# An antibody Fv against a Campylobacter jejuni Gfo/Idh/MocA family protein

Target sequence, possibly one domain of the protein: MGNVAFLGAGAIASKVAPMLKQAGFTPYAVGSLSNAKEFASAYGFSKFYTNYEELVKDENIDLVYINTPHSLHYSHIKLCLQNAKMCFVKSLLH

Starting Fv: VH: EVQLQQSGPELVKPGASVKISCKASGYDIEEDDLNWMKQSPEKSLEWIGEIDPDDGETTDNQKFKAKATLTVDKSSSTAYMQLKSLTSEDSAVYYCARYFKFYWGQGTSVTVSS VL: DIVLTQSPASLAVSLGQRATISCRASESTNSGDGKGFQWYQQKPGQPPKVLIYAADELKSGVPARFSGSGSGTDFSLNIHPVEEDDIAMYFCQQYGFDQNTFGGGTKLEIK

Predicted structure:
């Protein structure tokens, strides 16, 4: 069972979170500057962080799902890889 | 500290247009969708629409599709709503808010006087 | 469109008593999990403030005397014990990817 962490707790994250249980993943942590705690409670995440740098250092994270804007994806992918975290980014095909 | 600061009150004539701004601070505006609401004098709330500031894509309440246009300027961290062809029925307080509505702008009063 | 019918429109309650506000959706808004259902308090001259999110989750900083319940089409906000600070308008809201609707509001007064 893979522990998934989210970068982002907004509208996109709210669409992805229900799919985690269906896919057999464990909602473990979510990071957001503003509403990580509320998002974690609503969607069953065990932990929340208010900055991404601390989130990616959590050794219990198996996968980071990036729900942030396209303009920030490069830096967020880089942050994950620099901390040995596998990551996915939702593709916006349009 | 997340803040949404809206432009000031508008007193306008029927048939005019108005553009209300909503400036985001304390977070990256691209991080979350912004929503717009109308609250009429009788205190009912109506959702106008939602804009994704990353790509400018909107989801609009059909009732307001001909009335309101939503845009965003990422470089200034500011979202806009333009209301056109104003009538007295458009007199209301207008709010912007983030997707989960934990953060609201202070509201912009629009008064359309005949 | 989903219509939210909020009742009562006005409610007068003695200090220390229980206030219950109902919100009924014209059709089910979810599979029962309530993720897109919230309750708001609004005082004059202020924007609405979330009290309850995800139907039954208390927003941080909101007193525990507020509680939410419900699923499917029937939702309730409970205030017990009612205090003077609770004089306000209260709104329910449902939202999803394409729809957002609000209840008509309930004015709470102290009798």
């Amino acid at each position: 069972m893979g522990n998934v962490a989210f970068l982002g707790a907004g509208a996109i994250a709210s669409k992805v979170a229900p799919m985690l249980k269906q896919a057999g993943f464990t909602p473990y942590a979510v990071g957001s500057l503003s509403n990580a705690k509320e998002f974690a409670s609503a969607y069953g995440f065990s932990k929340f962080y208010t900055n991404y740098e601390e989130l990616v250092k959590d050794e219990n994270i198996d996968l980071v799902y990036i729900n942030t804007p396209h303009s920030l994806h490069y830096s967020h992918i880089k942050l994950c890889l620099q901390n040995a975290k596998m990551c996915f980014v939702k593709s916006l095909l349009h | 500290e997340v803040q949404l600061q809206q432009s000031g009150p508008e007193l306008v004539k029927p048939g005019a247009s108005v553009k209300i701004s909503c400036k985001a601070s304390g977070y990256d505006i691209e991080e979350d969708d912004l929503n717009w609401m109308k609250q009429s004098p009788e205190k009912s709330l109506e959702w106008i629409g939602e804009i994704d500031p990353d790509d400018g894509e909107t989801t609009d309440n059909q009732k307001f599709k001909a009335k309101a246009t939503l845009t965003v300027d990422k470089s200034s961290s500011t979202a806009y709503m333009q209301l056109k062809s104003l009538t007295s029925e458009d007199s209301a307080v207008y709010y912007c808010a983030r997707y989960f509505k934990f953060y609201w702008g202070q509201g912009t009063s629009v008064t359309v006087s005949s | 469109d989903i219509v939210l019918t909020q009742s009562p429109a006005s409610l007068a309650v003695s200090l220390g008593q229980r206030a219950t506000i109902s919100c009924r959706a014209s059709e089910s808004t979810n599979s029962g999990d309530g993720k897109g259902f919230q309750w708001y308090q609004q005082k004059p001259g202020q924007p609405p403030k979330v009290l309850i999110y995800a139907a039954d989750e208390l927003k941080s900083g909101v007193p525990a005397r507020f509680s939410g319940s419900g699923s499917g089409t029937d939702f309730s906000l409970n205030i017990h014990p009612v205090e003077e600070d609770d004089i306000a308008m209260y709104f329910c809201q449902q939202y999803g990817f394409d729809q957002n609707t609000f209840g008509g509001g309930t004015k709470l007064e102290i009798k």

The site takes in the target's Gly10 and the helix from Ala11 to Lys21, a loop around Ser34, the helix carrying Glu38 to Tyr43, and a patch around Pro69. Numbering is sequential along each chain. Binder residues are marked heavy-chain or light-chain, and all others belong to the target.

Every structure and binding outcome here is a computational prediction, not a measurement. Each variant is compared with the parent sequence, the best design up to that point.

## The Ala11 and Ala42 helices

The first variant, heavy-chain D33K, replaces an aspartate that rests against Ala11. With this replacement, the binder is predicted to grip the target more loosely than the parent does, and no reliable pose emerges. Ala11 begins a helix, where exposed backbone NH groups tend to favor negative or neutral partners, so lysine may be a poor match, especially with Lys15 nearby.

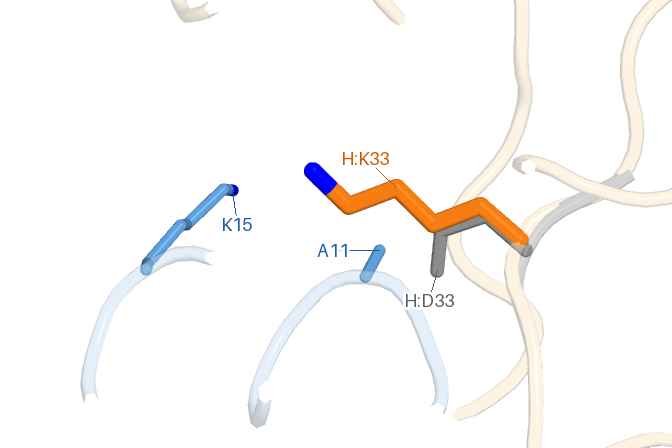
Heavy-chain D33K laid onto the parent's pose near Ala11 and Lys15, with the old side chain gray, the new one orange and target residues blue. Dashes in these pictures mark polar contacts in a single prediction; the description keeps to bonds found in a majority of the models.

The next variant combines light-chain A55L, E57Q and F97K. The alanine has no steady contact, the glutamate hydrogen-bonds to Ser41, and the phenylalanine lies against Lys15. The computed verdict is detrimental, and the binding pose is uncertain. A lysine facing Lys15 could be repelled, but the three effects cannot be separated.

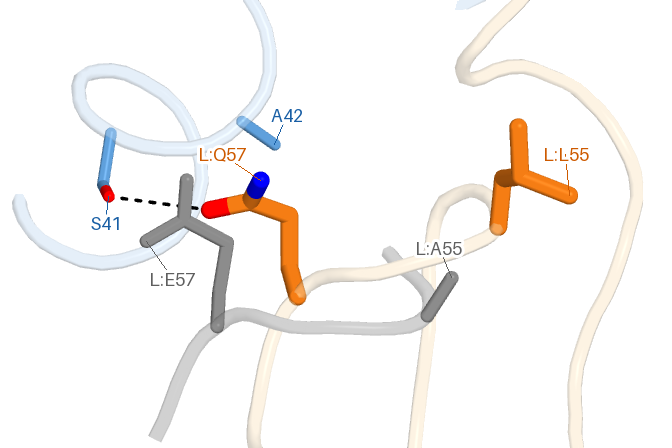
Light-chain E57Q and A55L with Ser41 and Ala42.

Heavy-chain F100L replaces a ring that touches Gly10, Ser14, Phe39 and Tyr43. The variant likely ranks below the parent as a binder, and has no dependable pose. In this starting arrangement, leucine may be too small to bridge the two helices.

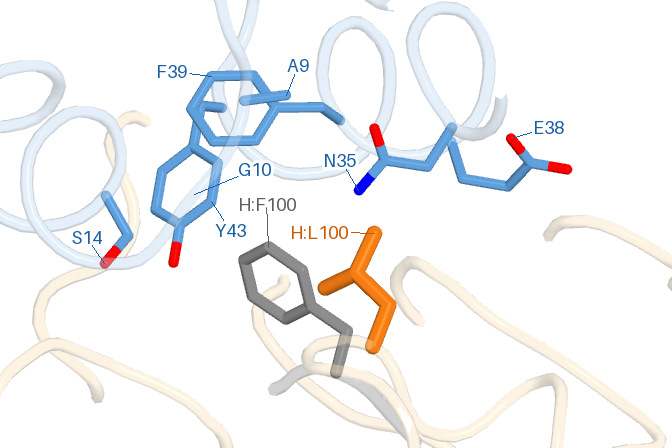
Heavy-chain F100L among Gly10, Ser14, Phe39 and Tyr43.

Heavy-chain D32E lengthens an aspartate that sits against Gly10 and hydrogen-bonds to the Ala11 backbone. The complex is expected to be less stable, and its geometry is unresolved. The charge is unchanged, so the longer reach may misplace the carboxylate.

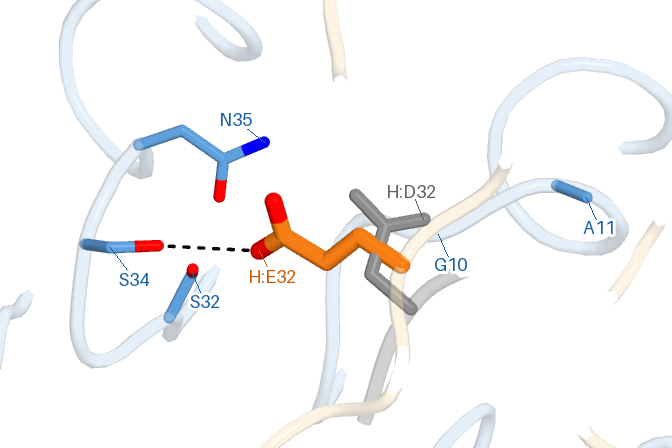
Heavy-chain D32E near Gly10, Ala11 and Ser34.

Light-chain G36L adds a side chain where glycine makes no steady contact. The prediction is a gain in affinity, and this becomes the parent. The leucine packs against Ala42 and Tyr43, plausibly covering nonpolar surface that glycine leaves bare. The pose also shifts: heavy-chain Thr59 gains a hydrogen bond to Lys15, while heavy-chain Asp32 loses its bond to Ala11.

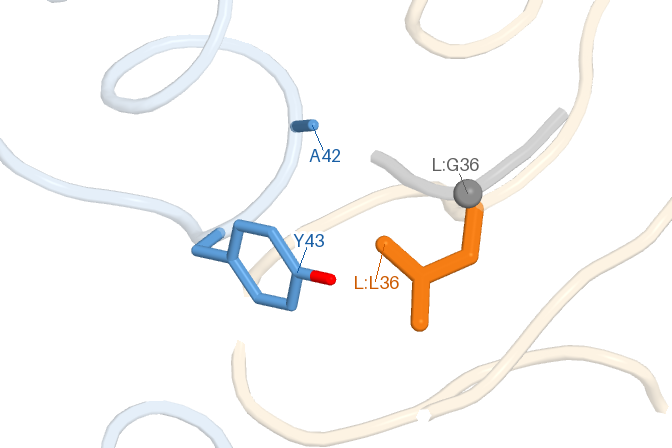
Light-chain G36L beside Ala42 and Tyr43, with the old binder laid onto the new pose.

Light-chain Y53G removes a framework tyrosine lying against Glu38 and Ser41. Once it is gone, the modelled grip is far looser than the parent's, with no credible pose. The ring probably provides a broad surface for this helix and may also support the neighboring binder loops.

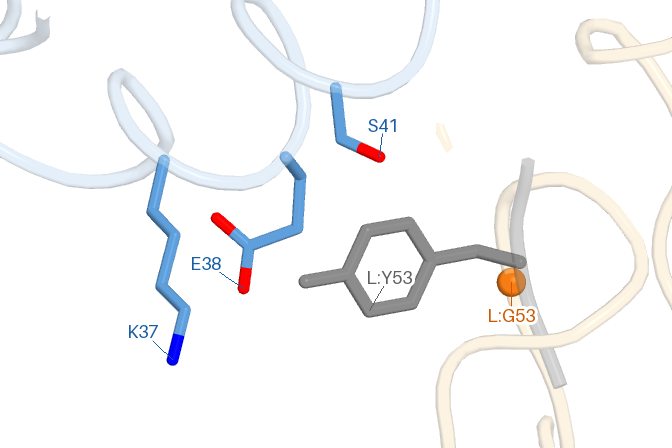
Light-chain Y53G near Lys37, Glu38 and Ser41.

## From Gly10 to the Pro69 patch

Heavy-chain D32L replaces an aspartate that now only grazes Asn35. The predicted effect is beneficial, and the replacement is kept. The leucine packs against Thr68 and Pro69, and its backbone hydrogen-bonds to that of Ala11. Nearby, heavy-chain Asp28, Ile29 and Glu30 pick up Ser34, Leu72 and Leu33, respectively. A nonpolar side chain seems to suit this spot better than an unpaired charge, although the earlier glutamate was tried in a different pose.

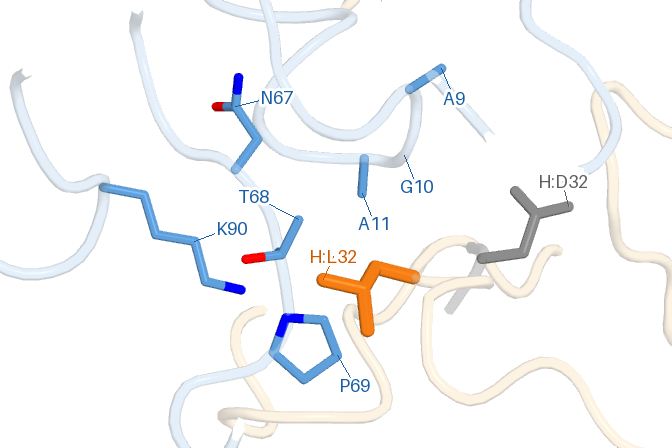
Heavy-chain D32L near Ala11, Thr68 and Pro69.

Heavy-chain D28Y and D33Q come together with light-chain Q99P. The first aspartate hydrogen-bonds to Ser34, the second touches Gly10 and Ala11, and the glutamine has no steady contact. This variant likely ranks above the parent, and all three replacements carry forward.

The pose shifts again. Heavy-chain Tyr28 rests on Pro69 and hydrogen-bonds to Ser71, while heavy-chain Glu31 takes over Ser34. Heavy-chain Gln33 retains the old packing and adds hydrogen bonds to Ser14 and the Ala11 backbone. The light-chain proline stays off the target. Both a ring against proline and an amide at the helix start make chemical sense, but neither can be credited alone.

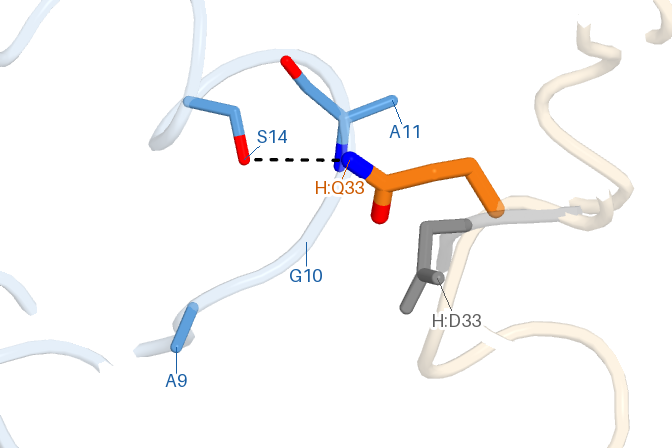
Heavy-chain D33Q with Gly10, Ala11 and Ser14.

Heavy-chain Y28K and Q33S revisit those two positions, joined by light-chain G34V, where glycine just brushes Ala42 and Tyr43. The complex is expected to be much less stable, and no trustworthy pose is found. Lysine lacks the ring that covers Pro69, serine may fall short of glutamine's partners, and valine could strain the loop. Any of these might be responsible.

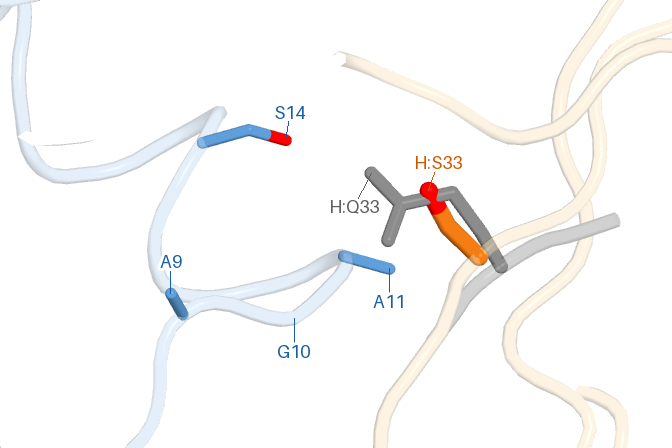
Heavy-chain Q33S near Gly10, Ala11 and Ser14.

## Lys15 and Lys90

Heavy-chain I29F and light-chain D98F replace two residues without steady target contacts. Predicted affinity rises, and both join the parent sequence. Light-chain Phe98 packs against Lys15, whose long aliphatic stem and charged tip can both suit an aromatic ring. Heavy-chain Phe29 remains off the target, yet its neighbor, heavy-chain Tyr28, gains Leu72, and heavy-chain Tyr99 forms a backbone hydrogen bond to Asn35. The benefit could be direct, indirect or both.

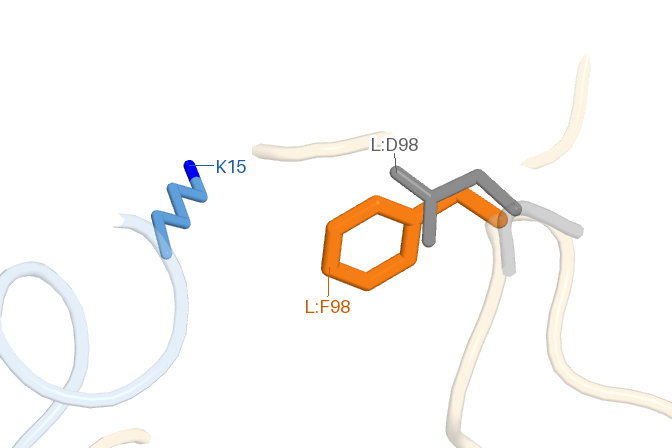
Light-chain D98F beside Lys15.

Heavy-chain D54L replaces an aspartate that touches Pro69 and His70, hydrogen-bonds to the His70 backbone and side chain, and forms a salt bridge with Lys90. The binder is predicted to hold the target far more loosely. Leucine keeps only the Pro69 contact, and light-chain Phe98 loses Lys15. A side chain of similar size evidently cannot stand in for the carboxylate and its polar bonds.

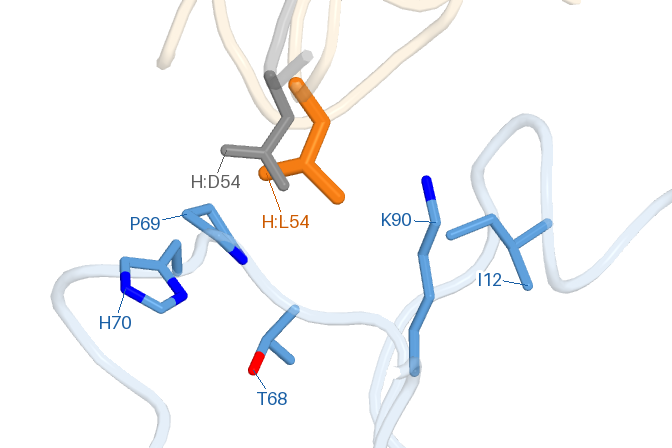
Heavy-chain D54L near Pro69, His70 and Lys90.

## The Glu38 face and the adjoining helix

Heavy-chain E30L and F100L are combined with light-chain F37M. The glutamate touches Pro69, the heavy-chain phenylalanine now spans Asn35, Glu38, Phe39, Ala42 and Tyr43, and the light-chain one has no steady contact. The computed verdict is unfavorable. Heavy-chain Leu30 still touches Pro69, heavy-chain Leu100 reaches only Asn35 and Glu38, and the methionine stays off the target. The lost packing is a possible cause, but this combination does not isolate it.

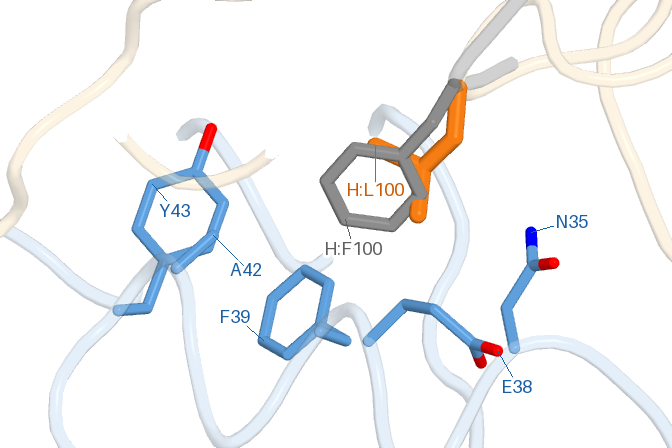
Heavy-chain F100L, from the combined variant, with Asn35, Glu38, Phe39, Ala42 and Tyr43.

Heavy-chain F100L is then made alone, removing the same ring from the same contacts. It likely ranks alongside the parent, which stays unchanged. Leucine touches only Glu38, so contacts do not explain the tie. The preceding loss therefore probably involves heavy-chain E30L, light-chain F37M or the combination. Since F100L is detrimental in the starting design, the ring's value appears to depend on the pose and the surrounding sequence.

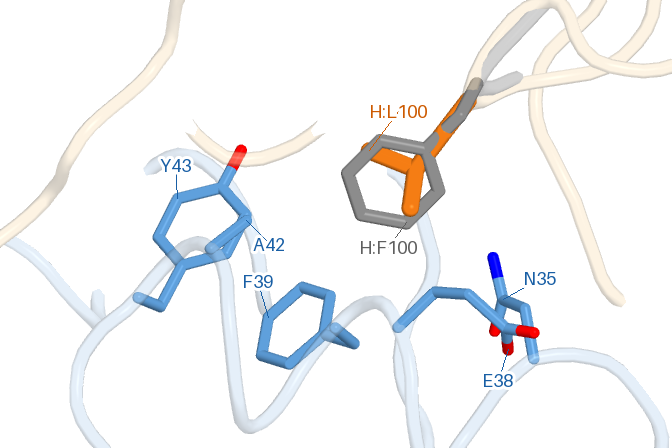
Heavy-chain F100L alone, with Asn35, Glu38, Phe39, Ala42 and Tyr43.

Heavy-chain F102T replaces a ring lying against Glu38. The modelled complex is less stable. Threonine makes no steady contact, and although new hydrogen bonds form elsewhere, those from heavy-chain Gln33 to Ser14, heavy-chain Thr59 to Lys15 and heavy-chain Tyr99 to Asn35 disappear. The ring may help seat the binder as well as cover Glu38.

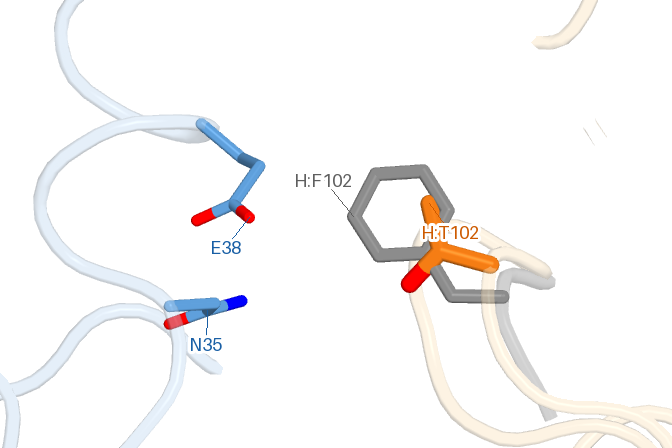
Heavy-chain F102T near Asn35 and Glu38.

Heavy-chain Q33Y is paired with light-chain D33Q. The glutamine bonds to Ala11 and Ser14, while the aspartate forms a salt bridge with Lys21. The prediction is a large loss of affinity, without a settled pose. Tyrosine may crowd the helix start, and a neutral amide cannot keep the salt bridge, but their shares of the loss are unknown.

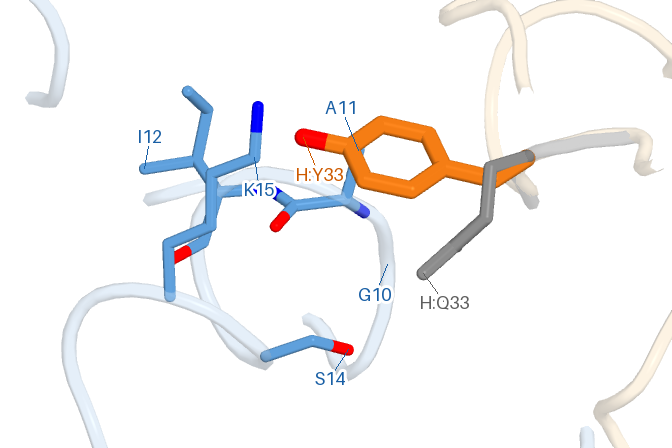
Heavy-chain Q33Y laid onto the parent's pose near Gly10, Ala11, Ser14 and Lys15.

Light-chain Y95G removes a tyrosine that makes only glancing contact with Ala42. The expected grip is looser than the parent's. Glycine does not reach the target, and contacts to Lys15, Asn35 and Ala42 are lost at other binder positions. This suggests that the tyrosine supports the loops around it.

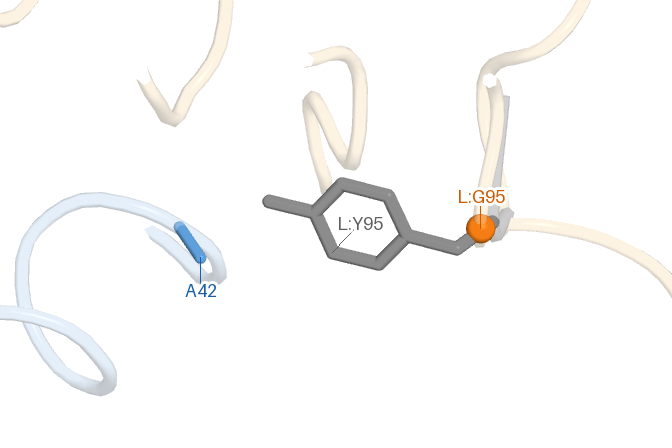
Light-chain Y95G near Ala42.

## The assembled interface

The best design carries heavy-chain D28Y, I29F, D32L and D33Q with light-chain G36L, D98F and Q99P. It is predicted to bind far better than the start, with a confidently modelled interface.

Final Fv: VH: EVQLQQSGPELVKPGASVKISCKASGYYFEELQLNWMKQSPEKSLEWIGEIDPDDGETTDNQKFKAKATLTVDKSSSTAYMQLKSLTSEDSAVYYCARYFKFYWGQGTSVTVSS VL: DIVLTQSPASLAVSLGQRATISCRASESTNSGDGKLFQWYQQKPGQPPKVLIYAADELKSGVPARFSGSGSGTDFSLNIHPVEEDDIAMYFCQQYGFFPNTFGGGTKLEIK

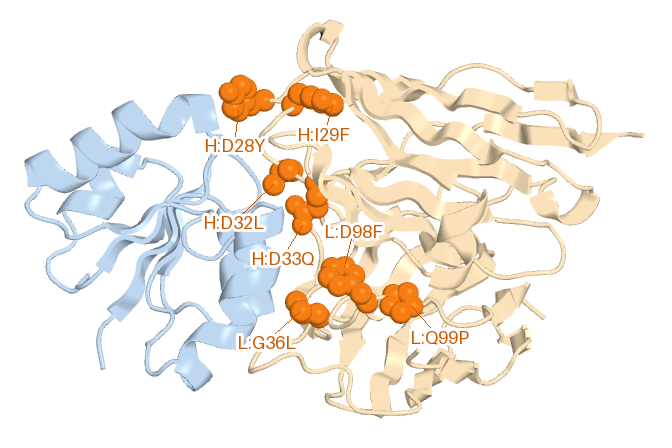
The final complex, with the target pale blue, the binder pale orange and side chains that differ from the start as orange spheres.

## What the target wants from a binder

Among single replacements, the predictions most strongly favor keeping a carboxylate at heavy-chain 54, for His70 and Lys90, and a tyrosine at light-chain 53, against Glu38. They also favor leucine at light-chain 36 over Ala42 and Tyr43, and aromatic rings at heavy-chain 102 and light-chain 95. Leucine is preferred at heavy-chain 32, although its initial contacts are not steady features of the final model. Heavy-chain 100 accepts phenylalanine or leucine, but only the later parent tolerates the swap.

Evidence from combined replacements is less specific. It favors tyrosine at heavy-chain 28 on Pro69, glutamine at heavy-chain 33 for Ala11 and Ser14, phenylalanine at light-chain 98 against Lys15, and aspartate at light-chain 33 for Lys21.

The predictions argue against lysine at heavy-chain 33, glutamate at heavy-chain 32, trading the paired carboxylate at heavy-chain 54 for a nonpolar group, and cutting aromatic residues down to glycine or threonine, even where they hardly reach the target.